# An antibody Fv against a bacterial cold shock domain

An arginine on an exposed loop marks this site on a bacterial cold shock domain-containing protein. Beside it lie strands bearing phenylalanines and a histidine, bordered by further charged residues. All structures and binding effects described here were computed, and none was observed in an experiment.

Target sequence: MATGTIKKLVGDRGFGFIQTEDGSDIFFHRSQVEGDAFDTLREGQTVSYEKGTDPRRGKPQAEKVSPA

Starting Fv: VH: QVQLQQSGPELVKPGASVKMSCKASGYTFTKFNIGWVKQRTGQGLEWIGEILLRSDKTYYNEKFKDKATLTADKSSNTAYMQLSSLTSEDSAVYFCARNNIRLFYALDYWGQGTTVTVSS VL: DIELTQSPASLSASVGETVTITCRASGNIDDFLAWYQQKQGKSPQLLVYKASSLADGVPSRFSGSGSGTQYSLKINSLQPEDFGSYYCQHYDYEPSGTFGGGTKLEIK

Co-folded model of the target and the binder:
Amino acid sequence: MATGTIKKLVGDRGFGFIQTEDGSDIFFHRSQVEGDAFDTLREGQTVSYEKGTDPRRGKPQAEKVSPA
Amino acid sequence: QVQLQQSGPELVKPGASVKMSCKASGYTFTKFNIGWVKQRTGQGLEWIGEILLRSDKTYYNEKFKDKATLTADKSSNTAYMQLSSLTSEDSAVYFCARNNIRLFYALDYWGQGTTVTVSS
Amino acid sequence: DIELTQSPASLSASVGETVTITCRASGNIDDFLAWYQQKQGKSPQLLVYKASSLADGVPSRFSGSGSGTQYSLKINSLQPEDFGSYYCQHYDYEPSGTFGGGTKLEIK
């Protein structure tokens, strides 16, 4: 379980990016947000997440995203 | 109560352009996107493209990017598609449909279709 | 770019039979798949989203299944109103909607 800050939300496409503690960004899709809560997120908000891999792209993604 | 009402049938000549409309009601227009789909008589469905109504960004199937232009008028809750340089291959029914990102981008409500007939 | 191959292209069946229509993707689509029904002369209607979730008002005799690259729509105990065409569609947050070629379901 990691903590980061929402850097960008692309609400009309249903995804965003979390800035990790080391300053890099990790992608997340709205389906990875706990409790169907994507629409309540705001840029600058602190969130908890798990590091995972997008099976379609083979790239890192944040999973189990929730408010910290 | 969600409705997408499309403009009536069009009979046009080769080389002309046509602009059809898709008027939305029963929901907040800018919270959803509008996709456009072509169906020739007796054929399957083809995705033409999508307009993102909050940002006005447009995305096109490469096959249609020089054929179709997607626009919207947020004040009238209406999406538009213009088809240019019409040929007989453009004779089809054209549907607009609401793209629902909460349903994993499924097209959850469809217009009744606009029939375009290209004849000389 | 993802391509979808539906099979069969056409299918004849009797009322009361169970049928299965398949949709194969050229790459992993991670359940970003919907199914539509189109009756003759009508607009398509959403049946299933996210591979297996029924849309509101869709009878429980319809079910979607699959994962990865292989997906199916099953119709148990066909009713007269189920005859028509069925389409799978892949759609993603990178907009690039793709339809399968369709399956025409006809009364035997």

Numbering runs sequentially along each chain. Binder residues are labelled VH or VL, and residues without a chain label belong to the target. Each mutant was built on and compared with the baseline, the best design up to that point.

## The light chain edge

VL Glu94 to Lys reversed the charge of a CDR-L3 residue that formed a salt bridge with Arg57. The replacement was predicted to be neutral. The lysine only grazed Arg13, and VL Tyr93 stopped resting against Arg57, so the bridge was apparently dispensable.

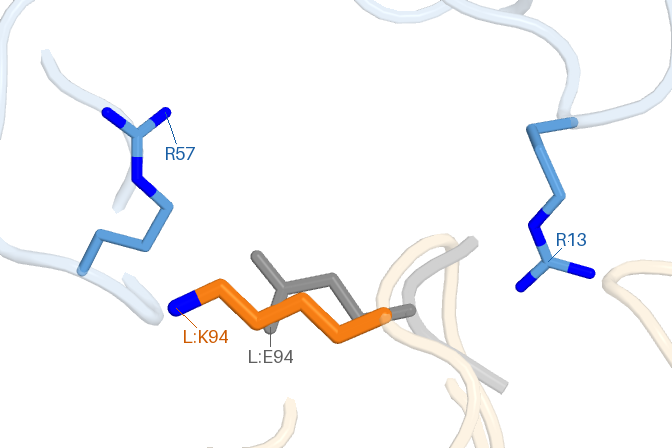
VL Glu94 to Lys near Arg13 and Arg57, with the old side chain gray, the new one orange and target residues blue. Throughout, dashed lines are the polar contacts of just the one model drawn; the text counts only contacts that most of the models share.

VL Phe32 to Pro removed a CDR-L1 ring that lay against His29 and Arg56. Predicted binding was greatly reduced. The mutant could not be placed reliably on the target. Loss of the aromatic surface and proline's restricted backbone may both have contributed.

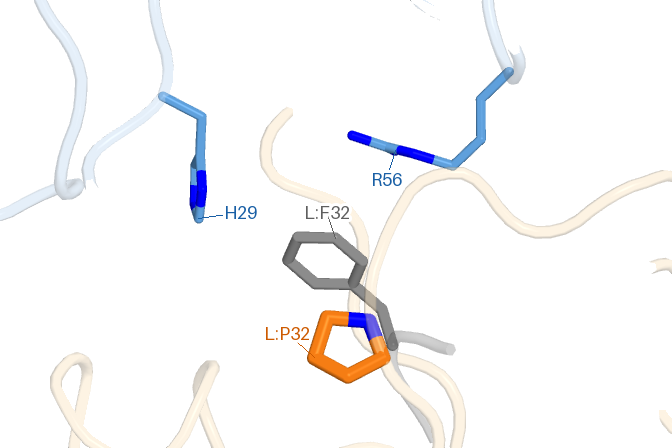
VL Phe32 to Pro, overlaid on the baseline pose, with His29 and Arg56.

## CDR-H3 and CDR-L3 around Arg13

VH Asn99 to Leu changed a CDR-H3 residue with no consistent target contact. It was predicted to be beneficial and became the baseline. Leucine did not engage the target either, but Arg13 gained a salt bridge from VH Glu50 and a hydrogen bond from the backbone of VL Asp92, while VH Phe104 left His29. The hydrophobic side chain may have acted indirectly, by settling the loop within the Fv.

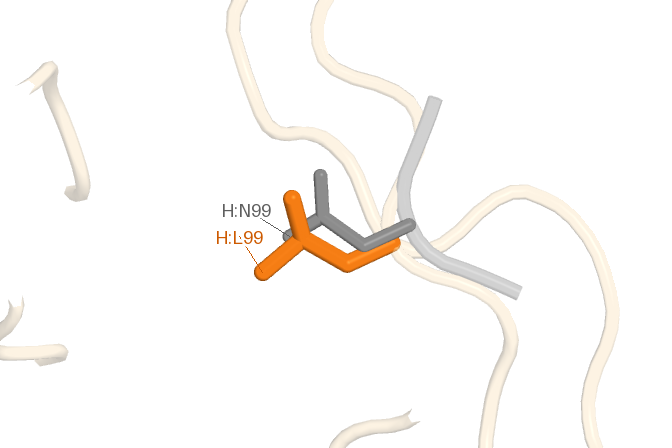
VH Asn99 to Leu, with no target residue near enough to be drawn.

VL Tyr91 to Asn shortened a CDR-L3 side chain that only brushed Arg13. Predicted binding was unchanged. The asparagine hydrogen-bonded to Arg13 and VL Pro95 settled against that arginine, but VL Asp92 lost its salt bridge with Arg57. These changes may have cancelled out.

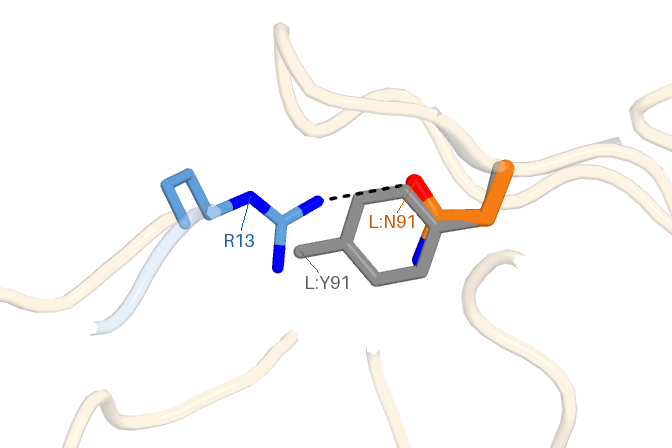
VL Tyr91 to Asn, shown with Arg13.

VH Tyr105 to Val replaced a CDR-H3 residue that lay along Arg13 and hydrogen-bonded to its backbone and to His29. The result was a large predicted loss. No dependable binding arrangement emerged, probably because valine has neither the reach nor the polar group to link those residues.

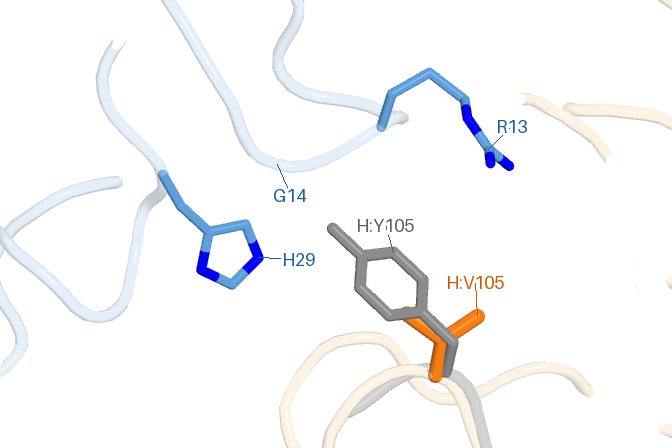
VH Tyr105 to Val, overlaid on the baseline pose, with Arg13, Gly14 and His29.

VL Pro95 to Thr altered a CDR-L3 residue in marginal contact with Arg13. This was predicted to be neutral. Threonine remained just as peripheral, and VH Tyr59 moved against Arg13. The links from VH Glu50 and VL Asp92 to Arg13 disappeared, as did the hydrogen bond from VL Tyr93 to Arg57, suggesting that this polar network could rearrange at little cost.

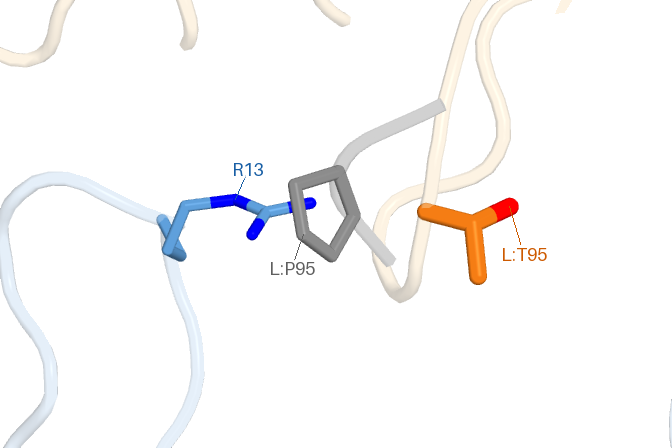
VL Pro95 to Thr, shown with Arg13.

VH Tyr105 to Thr put a small hydroxyl-bearing residue in place of the ring bridging Arg13 and His29. It was predicted to impair binding severely. The mutant's position on the target was uncertain. A hydroxyl so near the backbone presumably could not stand in for one at the tip of a ring.

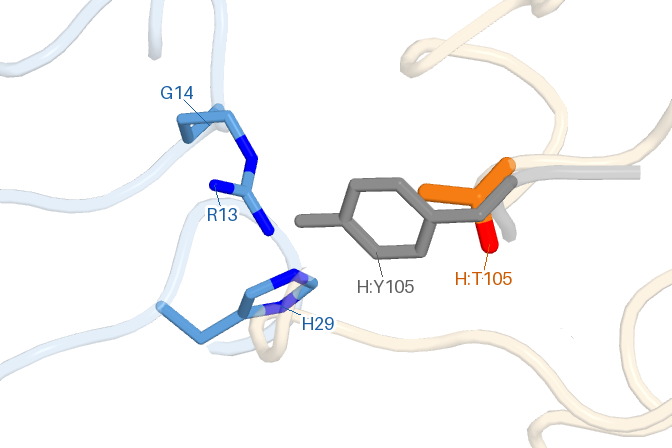
VH Tyr105 to Thr, shown with Arg13, Gly14 and His29.

## CDR-L1 and CDR-L3 from Asp54 to Arg13

VL Asp30 to Ala removed a CDR-L1 carboxylate from a residue that touched Pro55 and sat near the similarly charged Asp54. Predicted binding was improved, and the replacement was carried forward. Alanine made only light contact with Pro55 and Arg56, and VL Tyr93 lost its hydrogen bond to Arg57. Relief of charge repulsion was the likely benefit.

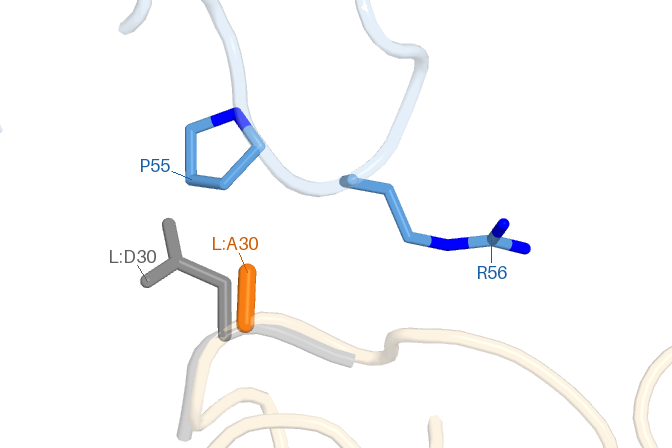
VL Asp30 to Ala, shown with Pro55 and Arg56.

VL Tyr91 to Glu introduced an acid where the tyrosine had skimmed Arg13. The prediction was neutral. Glutamate formed a salt bridge with Arg13, and VL Tyr93 regained its hydrogen bond to Arg57. The cost of taking a carboxylate out of water may have offset the attraction.

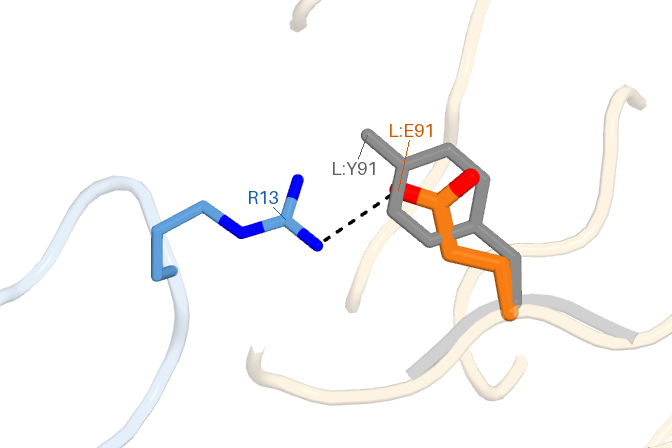
VL Tyr91 to Glu, shown with Arg13.

VL Ala30 to Gly deleted the methyl group that grazed Pro55 and Arg56. There was no predicted gain or loss. Glycine stayed at the fringe of Arg56, while VL Asn28 and VL Phe32 came to rest against it. This fitted the idea that the absence of the acid mattered more than the methyl.

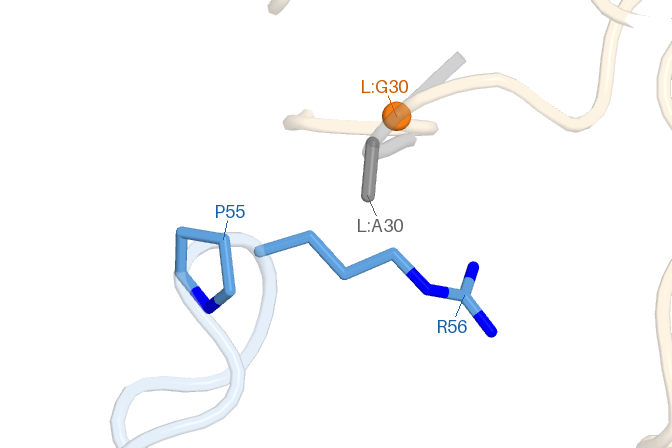
VL Ala30 to Gly, shown with Pro55 and Arg56.

## The aromatic surface around His29

VL Tyr93 to Lys replaced a CDR-L3 residue whose ring covered Phe15, Phe27 and His29, and which hydrogen-bonded to Asp54 and, through its backbone, to Arg13. The replacement was predicted to be deleterious. Lysine touched Phe15 and Arg13, bringing like charges together, and kept none of the other contacts. VH Tyr59 met Arg13 and VL Phe32 met Arg56, while VL Glu94 left Arg57. A flexible cation was probably a poor match for this aromatic patch.

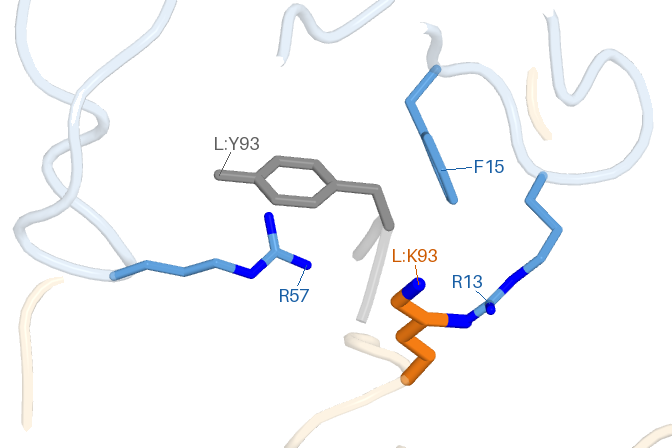
VL Tyr93 to Lys with Arg13, Phe15 and Arg57, the old binder overlaid on the new pose.

VL Phe32 to Leu exchanged the ring against His29 for an aliphatic side chain. A large predicted loss followed. Leucine made no lasting target contact, although VH Phe104 returned to His29, and VL Tyr93 traded its hydrogen bond with Asp54 for one with Arg57. Taken with the proline mutant, this suggested that the flat ring itself mattered.

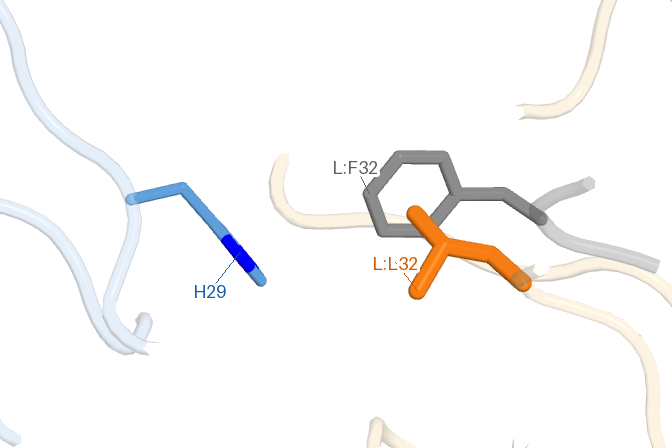
VL Phe32 to Leu, shown with His29.

VH Tyr105 to Ile changed the residue that, in this baseline, leaned on His29 and hydrogen-bonded to it and to the Arg13 backbone. Predicted binding was sharply reduced. The complex had no well-defined arrangement, so extra hydrophobic bulk relative to valine apparently did not compensate.

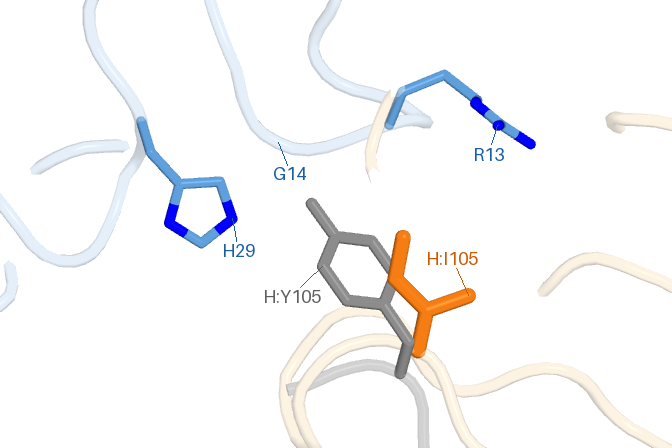
VH Tyr105 to Ile, shown with Arg13, Gly14 and His29.

VH Tyr105 to Leu replaced the same link between Arg13 and His29 with a side chain that branches farther from the backbone. It was predicted to be strongly deleterious. Placement on the target was again unreliable. Because leucine fared like the beta-branched residues, the missing ring and its hydroxyl were a likelier cause than branching.

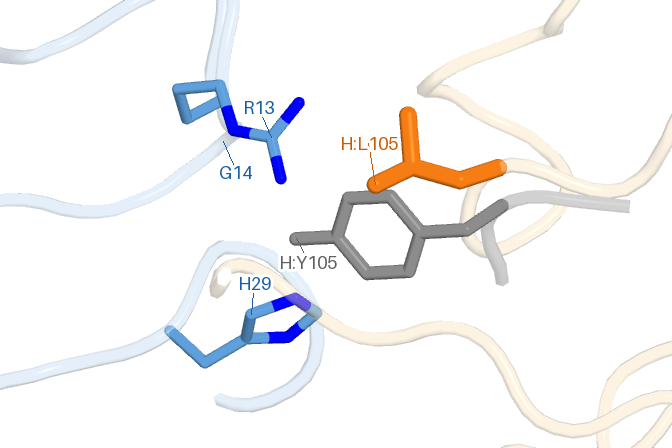
VH Tyr105 to Leu, shown with Arg13, Gly14 and His29.

## Beside the Arg13 side chain

VH Glu50 to Thr removed the CDR-H2 acid that paired with Arg13. Predicted binding stayed about level. Threonine had no regular target contact, so this salt bridge seemed to contribute little.

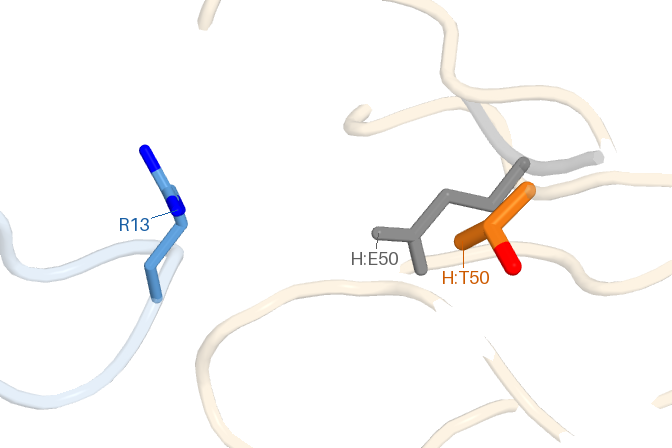
VH Glu50 to Thr, shown with Arg13.

VL Tyr91 to His put a smaller ring at the position that brushed Arg13. This gave a predicted gain, and the mutant became the baseline. Histidine made no sustained target contact, whereas asparagine and glutamate had bonded to Arg13 without benefit. The contacts did not explain the gain, though a better fit within the Fv was possible.

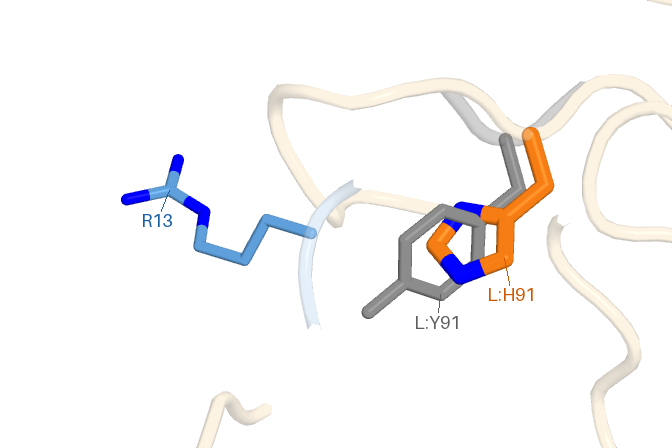
VL Tyr91 to His, shown with Arg13.

## The charged rims

VH Arg102 to Glu reversed a CDR-H3 charge that formed a salt bridge with Asp36 but lay near the positive Arg30. It was predicted to impair binding greatly. Glutamate paired with Arg30 but approached the negative Asp39, while VH Glu50 and the VL Asp92 backbone gained bonds to Arg13. The acidic pair of Asp36 and Asp39 probably outweighed Arg30 in setting the preferred charge.

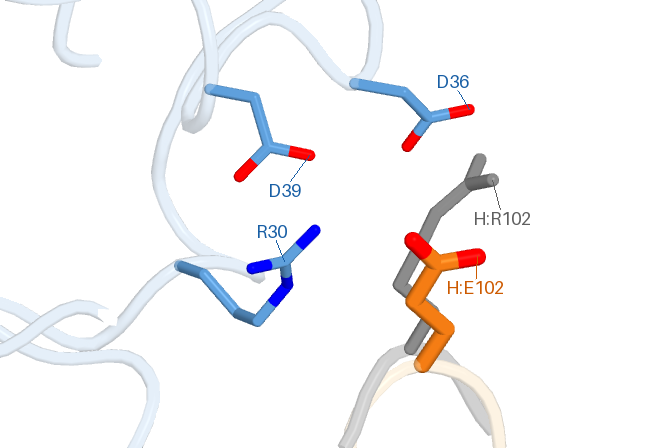
VH Arg102 to Glu, shown with Arg30, Asp36 and Asp39.

VL Ala30 to Pro constrained the CDR-L1 position that lightly touched Pro55 and Arg56. Predicted binding was reduced. Proline sat against Arg56, and VL Phe32 gained contact with Ser31. Since alanine and glycine were both tolerated, the rigid ring may have distorted the loop.

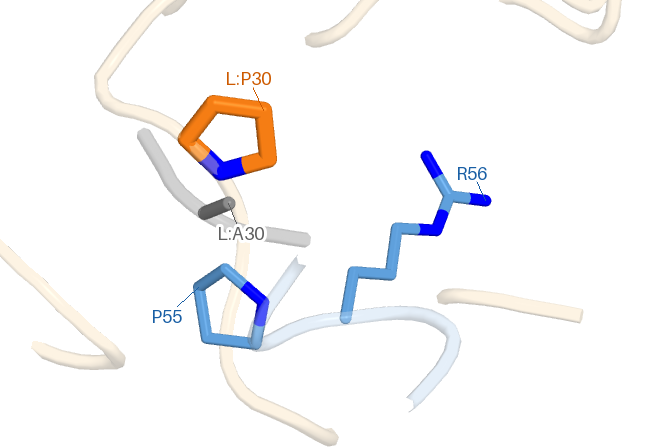
VL Ala30 to Pro, shown with Pro55 and Arg56.

## What the target favors

The best design combined VH Asn99 to Leu, VL Asp30 to Ala and VL Tyr91 to His. Its predicted binding was greatly improved over the start, although the modelled interface was only moderately certain.

Final Fv: VH: QVQLQQSGPELVKPGASVKMSCKASGYTFTKFNIGWVKQRTGQGLEWIGEILLRSDKTYYNEKFKDKATLTADKSSNTAYMQLSSLTSEDSAVYFCARLNIRLFYALDYWGQGTTVTVSS VL: DIELTQSPASLSASVGETVTITCRASGNIADFLAWYQQKQGKSPQLLVYKASSLADGVPSRFSGSGSGTQYSLKINSLQPEDFGSYYCQHHDYEPSGTFGGGTKLEIK

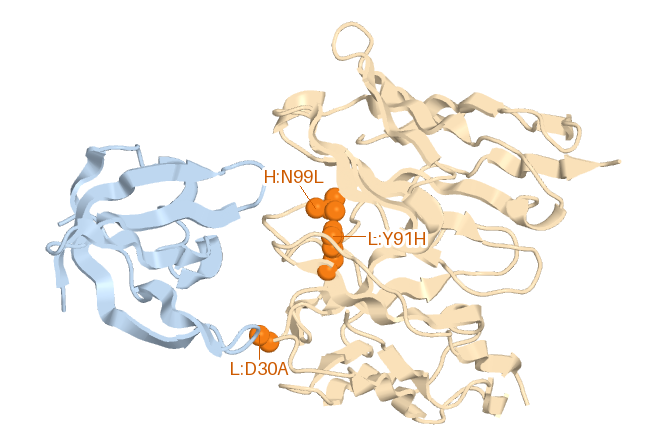
The final complex, with the target pale blue, the binder pale orange and side chains that differ from the start as orange spheres.

The predictions favored an aromatic core: tyrosine at VH 105 linking the Arg13 backbone to His29, phenylalanine at VL 32 against His29, and tyrosine at VL 93 covering Phe15, Phe27 and His29 while hydrogen-bonding to Asp54. No other aromatic was tried at these positions. VH Asn33, VH Leu52, VH Arg54 and VH Ser55 surrounded Asp12, and VL His90 and VL Asp92 bonded to Arg56, but their roles went untested.

Around that core, the predictions favored arginine at VH 102 facing the target's acids, and a small uncharged residue at VL 30. Leucine at VH 99 and histidine at VL 91 helped without directly engaging the target. Salt bridges from VH 50, VL 91 or VL 94 made little predicted difference. The choices to avoid were nonaromatic replacements in the core, an acid at VH 102 or VL 30, and proline at VL 30 or VL 32.